# Editing a helical minibinder against a Rhodobacterales exonuclease domain

The site on this exonuclease domain-containing protein from Rhodobacterales mixes acidic side chains with aromatic rings and a few basic groups. A binder has to cover the nonpolar surfaces while finding partners for the charges it shields from water. The starting design is a 64-residue helical minibinder, and the target sequence may be one domain of a larger protein. All structures and effects on binding described here come from computation, not experiment.

Target sequence: MLIFMDFEASSLASDSWPIEIGLSWIDPDGTVHSVGKLIRPDPAWQETAWSEQSADVHRIPRSDLDDADPAEEVARWAIDTIGDARLIADAPEFDQRWLDRLLSTSPNPPTLPIYDFHQAAWTAFTKDGNPISAALDAVYEKRERRRTVHRAAQDAADLAHAWRAGLRVLGRLP

Starting binder: MSMSERRERLRERAYRSAREVLGEEGFRRIARSVDARFTSEDSKLYAFLAILFSIKRIIEKAGR

Co-folded model of the target and the binder:
């Protein structure tokens, strides 16, 4: 099973922390599901990593995080929701850092590797070493038409919808 | 519309987007990297798209 994911974060600095996690997947009937959670920062995370520049982008008020579920609770929820699924994100090097930081608030945190969307798509929509051009065209046309809203569930769902467009070309959906 | 017309529109929009986001020098850097690594025109396009969308995502996360 594939789960597409996205984070919003306090900044891009090395000490930044996640503020919202989004997960999305395609069920066997072809329906895209998504879920997102705001994250109350762990007390060990440094407030100085909150950037007003990043806040101008995601438009999540700092005070909204005070009412969110604690980071440890969100981490347990994420571990349970993800299970043994393969995680996929766009440009995942930042999302991996934020996921690792979130999961570290839970005791005995698992390692959950995130795979790059483009590498995964190349592998899935190739036959005998050659791109299946109709499928990849559909994927990237869907990606190009999306408008980023900087909310983790919706941005994760945009990846799932693009992937579903490729699956439809392959005739792999009901 | 033919598949070749769809792909040409995708290429045209991708190249325009790359120039708008990265400027002419950024576009040329990606194009040279892709041309050096791939020979098939389809593989070049999808490699270009992969690089472009990865860079756009990093810029979006940075808040421009």
């Amino acid at each position: 099973m594939l789960i597409f994911m996205d984070f919003e974060a306090s900044s891009l600095a090395s000490d930044s922390w996640p503020i919202e996690i989004g997960l999305s997947w395609i069920d066997p009937d072809g329906t895209v599901h998504s879920v997102g959670k705001l994250i109350r920062p762990d007390p060990a995370w440094q407030e100085t990593a909150w950037s007003e520049q990043s806040a101008d982008v995601h438009r999540i008020p700092r005070s909204d995080l005070d009412d969110a579920d604690p980071a440890e609770e969100v981490a347990r929820w994420a571990i349970d929701t993800i299970g043994d699924a393969r995680l996929i994100a766009d440009a995942p090097e930042f999302d991996q850092r934020w996921l690792d930081r979130l999961l570290s608030t839970s005791p005995n945190p698992p390692t959950l590797p995130i795979y790059d969307f483009h590498q995964a798509a190349w592998t899935a929509f190739t036959k005998d070493g050659n791109p299946i051009s109709a499928a990849l065209d559909a994927v990237y046309e869907k990606r190009e038409r999306r408008r980023t809203v900087h909310r983790a569930a919706q941005d994760a769902a945009d990846l799932a919808h693009a992937w579903r467009a490729g699956l439809r070309v392959l005739g792999r959906l009901p | 519309m033919s598949m070749s017309e769809r792909r040409e529109r995708l290429r045209e929009r991708a190249y325009r987007s790359a120039r708008e986001v990265l400027g002419e020098e950024g576009f040329r850097r990606i194009a040279r990297s892709v041309d050096a690594r791939f020979t098939s025109e389809d593989s070049k396009l999808y490699a270009f798209l992969a690089i472009l969308f990865s860079i756009k995502r990093i810029i979006e996360k940075a808040g421009r």

In the starting model, binder helix 3 makes most of the contacts, running from target S133 and W122, past H118 and Y140, to the acidic pair D6 and D95. Binder helix 1 lies along target D137, Y140, E141 and E144. Each candidate is made from the running best and compared with it, and every edit is to the binder.

## 1. F53T, R57K and K61Y

Together, F53T, R57K and K61Y are predicted to destabilize the complex severely. All three lie on helix 3. Binder F53 packs against target H118, Y140, R143 and E144, whereas the small threonine offers only a hydrogen bond to H118. K57 keeps the salt bridge to target D6 and trades packing on D90 and A91 for a hydrogen bond to the F7 backbone.

Tyrosine at 61 finds new partners, including target E8 and the A9 backbone, but gives up lysine's salt bridges to D6 and D95. Lost aromatic packing and lost charge pairing are both plausible causes, and this candidate cannot separate them. The starting design remains the running best.

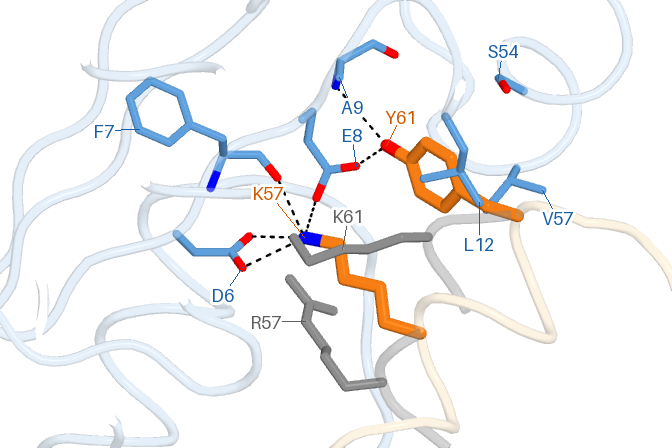
K61Y and R57K near target D6, F7, E8, A9 and L12, with old side chains in gray, new ones in orange and target residues in blue. Here and below, any dashes link polar atoms that lie close in one sampled model; some don't hold up in repeat predictions, and the text doesn't count them.

## 2. R7K

R7K leaves predicted binding essentially unchanged. On helix 1, lysine packs against target D137 and forms a salt bridge with it, just as arginine does, while binder R6 adds packing on target E141. Either positive side chain appears to serve here. The edit is not kept.

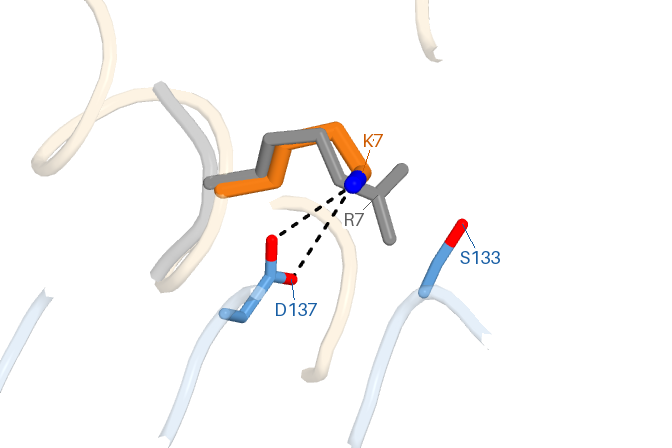
R7K beside target S133 and D137.

## 3. A50I

The predicted effect of A50I is strongly negative. Binder A50, in the middle of helix 3, rests its methyl group on target H118. With isoleucine there is no reliable model of the complex, so new contacts cannot be described. A branched side chain may simply need more room than this close approach allows. Alanine stays.

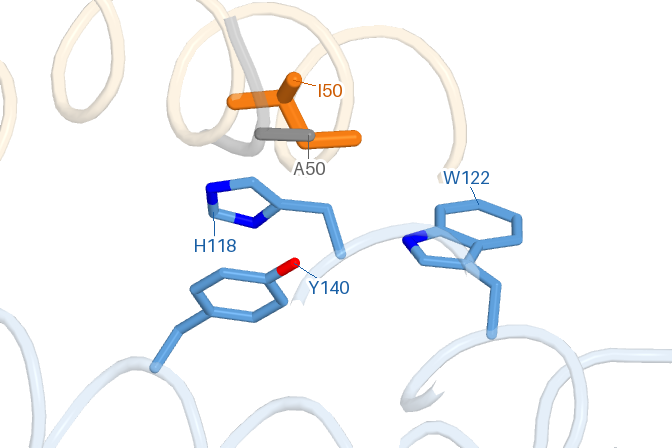
A50I with target H118, W122 and Y140.

## 4. A50F

A50F is predicted to weaken binding sharply. A phenyl ring could in principle stack on target H118, where alanine now sits, but the binder again has no dependable placement. Since a flat ring and a branched chain fare alike, size is the likelier problem than shape. The running best is unchanged.

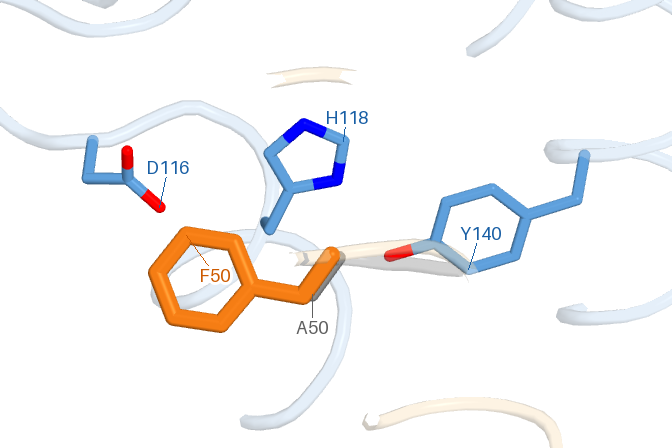
A50F with target D116, H118 and Y140.

## 5. R57K

On its own, R57K is predicted to stabilize the complex. Arginine at this helix 3 position forms a salt bridge with target D6 and packs on D90 and A91, but its charge also lies close to that of target R146. Lysine keeps the bridge and the packing without that close approach, so relief of repulsion probably explains the gain.

The result also suggests that the penalty in candidate 1 comes from the edits at 53 or 61. R57K is carried forward into a new running best.

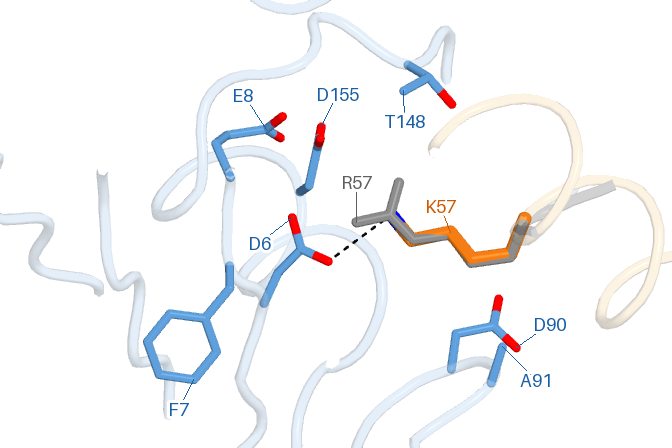
R57K among target D6, F7, E8, D90, A91, T148 and D155.

## 6. A47V and A62F

Combining A47V with A62F has a negative predicted effect. Binder A47 only grazes target W122, and valine makes no lasting contact. Near the end of helix 3, A62 packs on target L12 and forms a backbone hydrogen bond to target Q53. Phenylalanine keeps L12 and reaches F94, but the hydrogen bond disappears.

The added nonpolar contact may not repay that loss, or valine, a poorer helix former than alanine, may be responsible. Neither edit is retained.

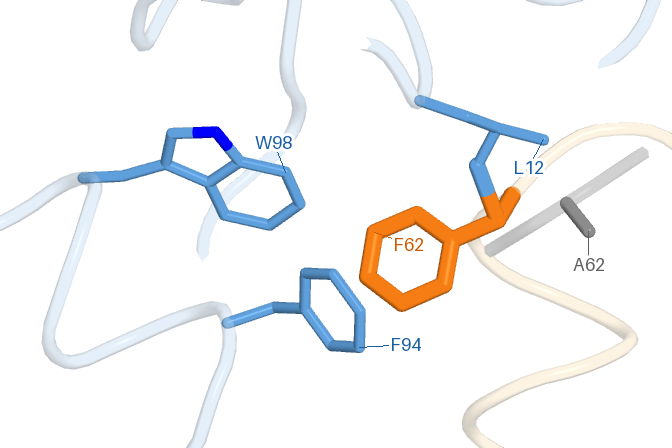
A62F near target L12, F94 and W98.

## 7. L10Y, F53Y and K57M

L10Y, F53Y and K57M together are predicted to destabilize the complex by a wide margin. In the running best, binder L10 and F53 both pack on target Y140, and K57 pairs with target D6. The edited binder cannot be placed with confidence.

The two tyrosines bring extra bulk and hydroxyl groups to a shared packing surface, while methionine removes a charge that complements D6. Any of these could matter, and all three edits are dropped.

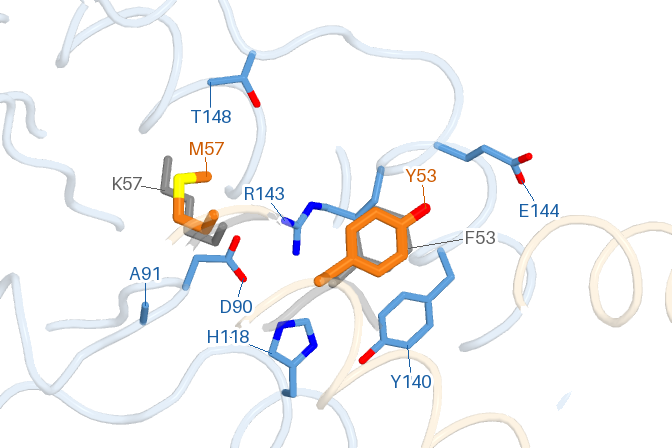
F53Y and K57M with target D90, A91, H118, Y140, R143, E144 and T148.

## 8. R7K and F53W

With R7K and F53W, the predicted effect is about neutral. Tryptophan covers the same target residues as phenylalanine: H118, Y140, R143 and E144. K7 holds the salt bridge to target D137 but no longer packs against it, and binder L10 picks up packing there.

Because R7K alone also makes little difference, position 53 appears to accept a larger ring without profiting from it. The running best keeps R7 and F53.

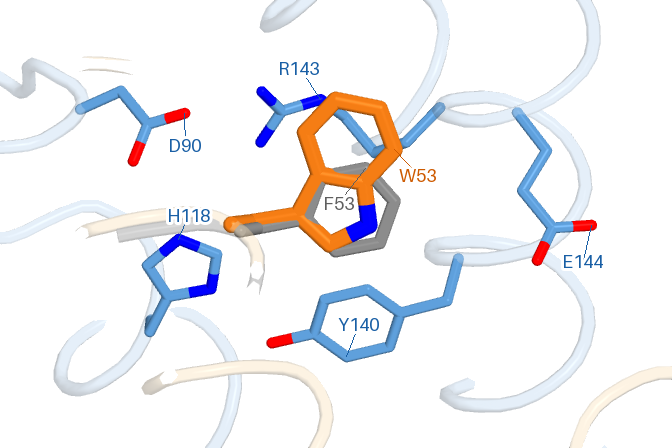
F53W against target D90, H118, Y140, R143 and E144.

## 9. R28Q

No appreciable change in binding is predicted for R28Q. The position is on helix 2, and neither arginine nor glutamine makes steady contact with the target. A charge removed away from the interface seems to matter little in this case, and the edit is not adopted.

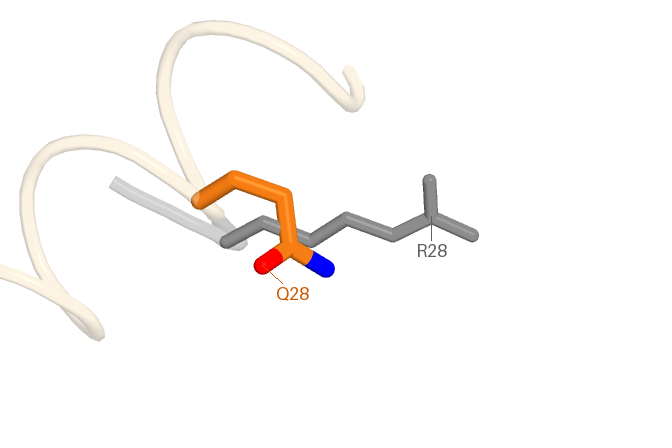
R28Q, with no target residue close enough to be drawn.

## 10. L10A

L10A is predicted to weaken binding greatly. Leucine reaches from helix 1 to pack on target Y140, while alanine is too short to maintain any target contact. The size of the penalty suggests that this nonpolar bulk matters, perhaps also by supporting helix 1 beside its acidic partners. Leucine is retained.

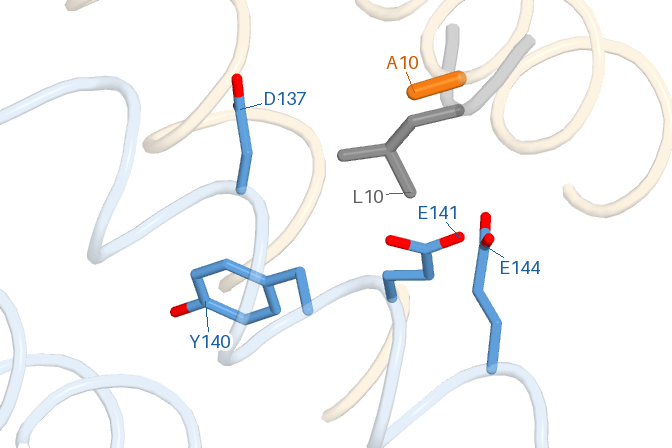
L10A near target D137, Y140, E141 and E144.

## 11. E8R and A47G

The pair E8R and A47G is predicted to strengthen binding. Position 8 on helix 1 has no steady target contact before or after, and glycine at 47 gives up alanine's marginal touch on target W122. The one gain is elsewhere, as binder L10 now packs on target D137.

These contacts do not clearly explain the improvement. A more positive binder may suit the acidic surface, or glycine may let helix 3 settle differently, but neither edit is tested alone. Both enter the running best.

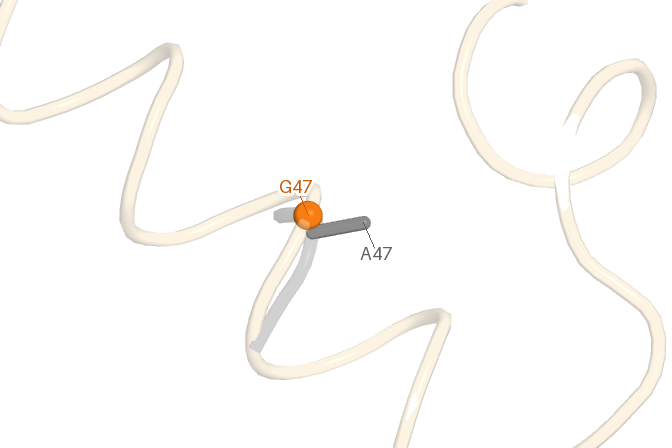
A47G, with no target residue near enough to be drawn.

## 12. D42S

D42S is predicted to destabilize the complex. At the start of helix 3, aspartate forms a hydrogen bond with target S133. Serine only brushes P131 and S133, and the bond is lost. It is polar too, but apparently lacks the reach or the charge to replace the carboxylate. D42 stays.

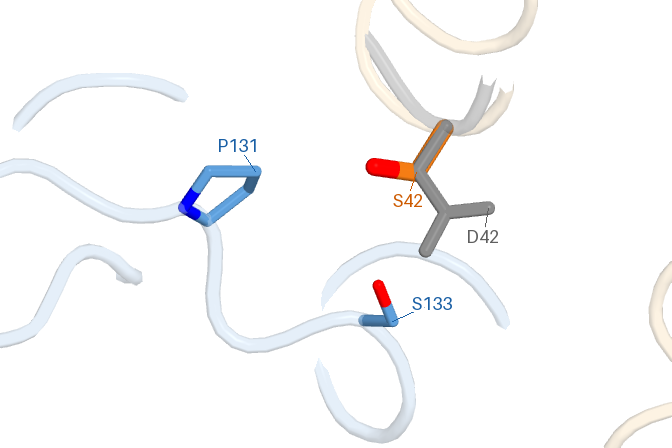
D42S beside target P131 and S133.

## 13. Y46F and S54N

For Y46F with S54N, the predicted effect is negative and large. Binder Y46 packs on target W122, P131, S133, L136 and D137, and forms hydrogen bonds to D137 and the S133 backbone. Phenylalanine preserves that packing and adds Y140, but without a hydroxyl it loses both bonds.

At binder position 54, serine and asparagine alike make only faint contact with target A91, D116 and H118. Elsewhere, binder I58 loses target A91 and L10 gains target E144. The missing hydroxyl is the most direct explanation, although S54N may contribute. Both edits are set aside.

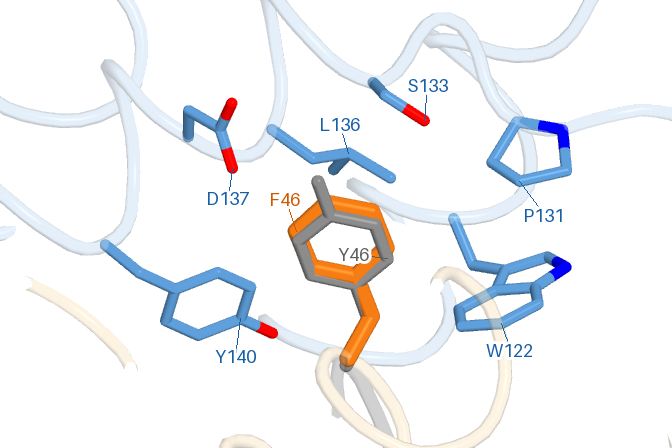
Y46F among target W122, P131, S133, L136, D137 and Y140.

## 14. I58M

A large loss of binding strength is predicted for I58M. On helix 3, isoleucine packs against both target A91 and F94, while methionine holds only F94. Both side chains are nonpolar and similar in volume, so the compact, branched shape probably fits this spot better than a long, flexible chain. The running best keeps I58.

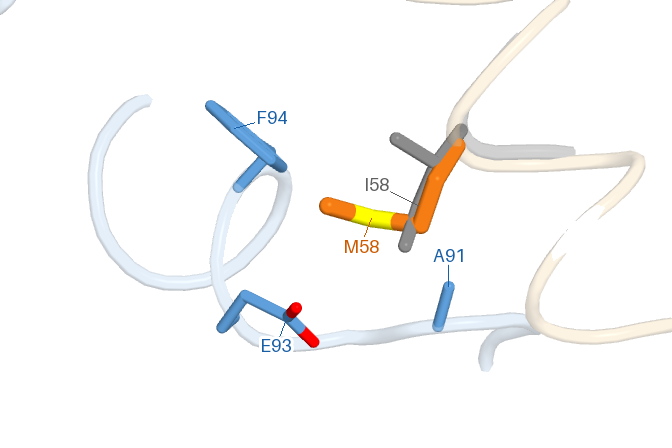
I58M next to target A91, E93 and F94.

## 15. M3A, R9K and A31K

M3A, R9K and A31K together have a positive predicted effect. Alanine at 3 gives up methionine's packing on target A134. Position 9 on helix 1 and position 31 on helix 2 have no steady target contact in either form.

The contacts therefore do not account for the gain. A31K adds positive charge, which might suit the acidic site, but no single edit can be credited. All three are carried forward.

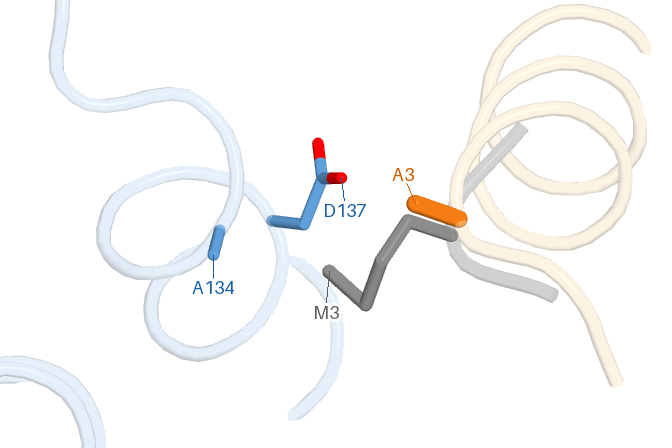
M3A near target A134 and D137.

## 16. A50L and E60D

A50L with E60D is predicted to weaken binding drastically. In the running best, binder A50 sits on target H118, and E60 forms a hydrogen bond to target T148 while packing on T148 and H150. The candidate yields no trustworthy bound arrangement.

Leucine fits the pattern of poorly tolerated bulk at position 50. The shorter aspartate might also fall short of T148, but its share of the penalty is unknown. Neither edit is kept.

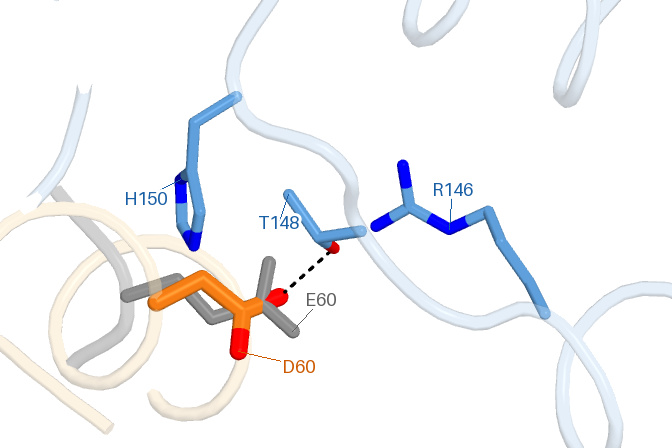
E60D with target R146, T148 and H150.

## The resulting design

The best design overall is candidate 15, which carries M3A, E8R, R9K, A31K, A47G and R57K. It is predicted to bind much more strongly than the starting design, and its interface is modelled with confidence.

Final binder: MSASERRRKLRERAYRSAREVLGEEGFRRIKRSVDARFTSEDSKLYGFLAILFSIKKIIEKAGR

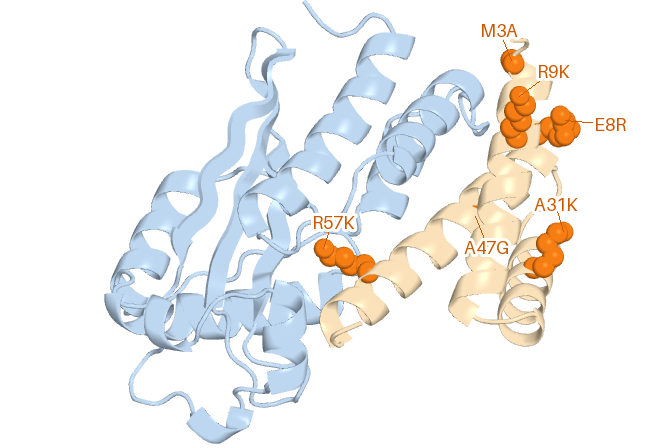
The whole final complex, with the target in pale blue, the binder in pale orange and side chains that differ from the start as orange spheres.

## What the predictions favor at this site

The predictions favor an interface carried by binder helix 3, with closely fitted side chains. Position 50 does best as alanine against target H118, and position 58 as isoleucine against A91 and F94. Position 53 suits phenylalanine or tryptophan across target H118, Y140, R143 and E144. On helix 1, position 10 calls for leucine's bulk beside target Y140 and D137.

Among the polar contacts, lysine is preferred at binder position 57, where it pairs with target D6 without crowding R146, and aspartate at 42, where it reaches target S133. Evidence from combined edits also supports tyrosine at 46 for target S133 and D137, and lysine at 61 for D6 and D95. Basic residues at binder positions 6, 7 and 13 face target E141, D137 and E144, with arginine and lysine about equal at 7.

The changes to avoid are added bulk at 50, alanine at 10, serine at 42 and methionine at 58. Removing the hydroxyl at 46, the ring at 53 or the charge at 57 or 61 also looks risky, though each is seen only alongside other edits. Extra positive charge away from the contacts accompanies two predicted gains, but its own contribution remains uncertain.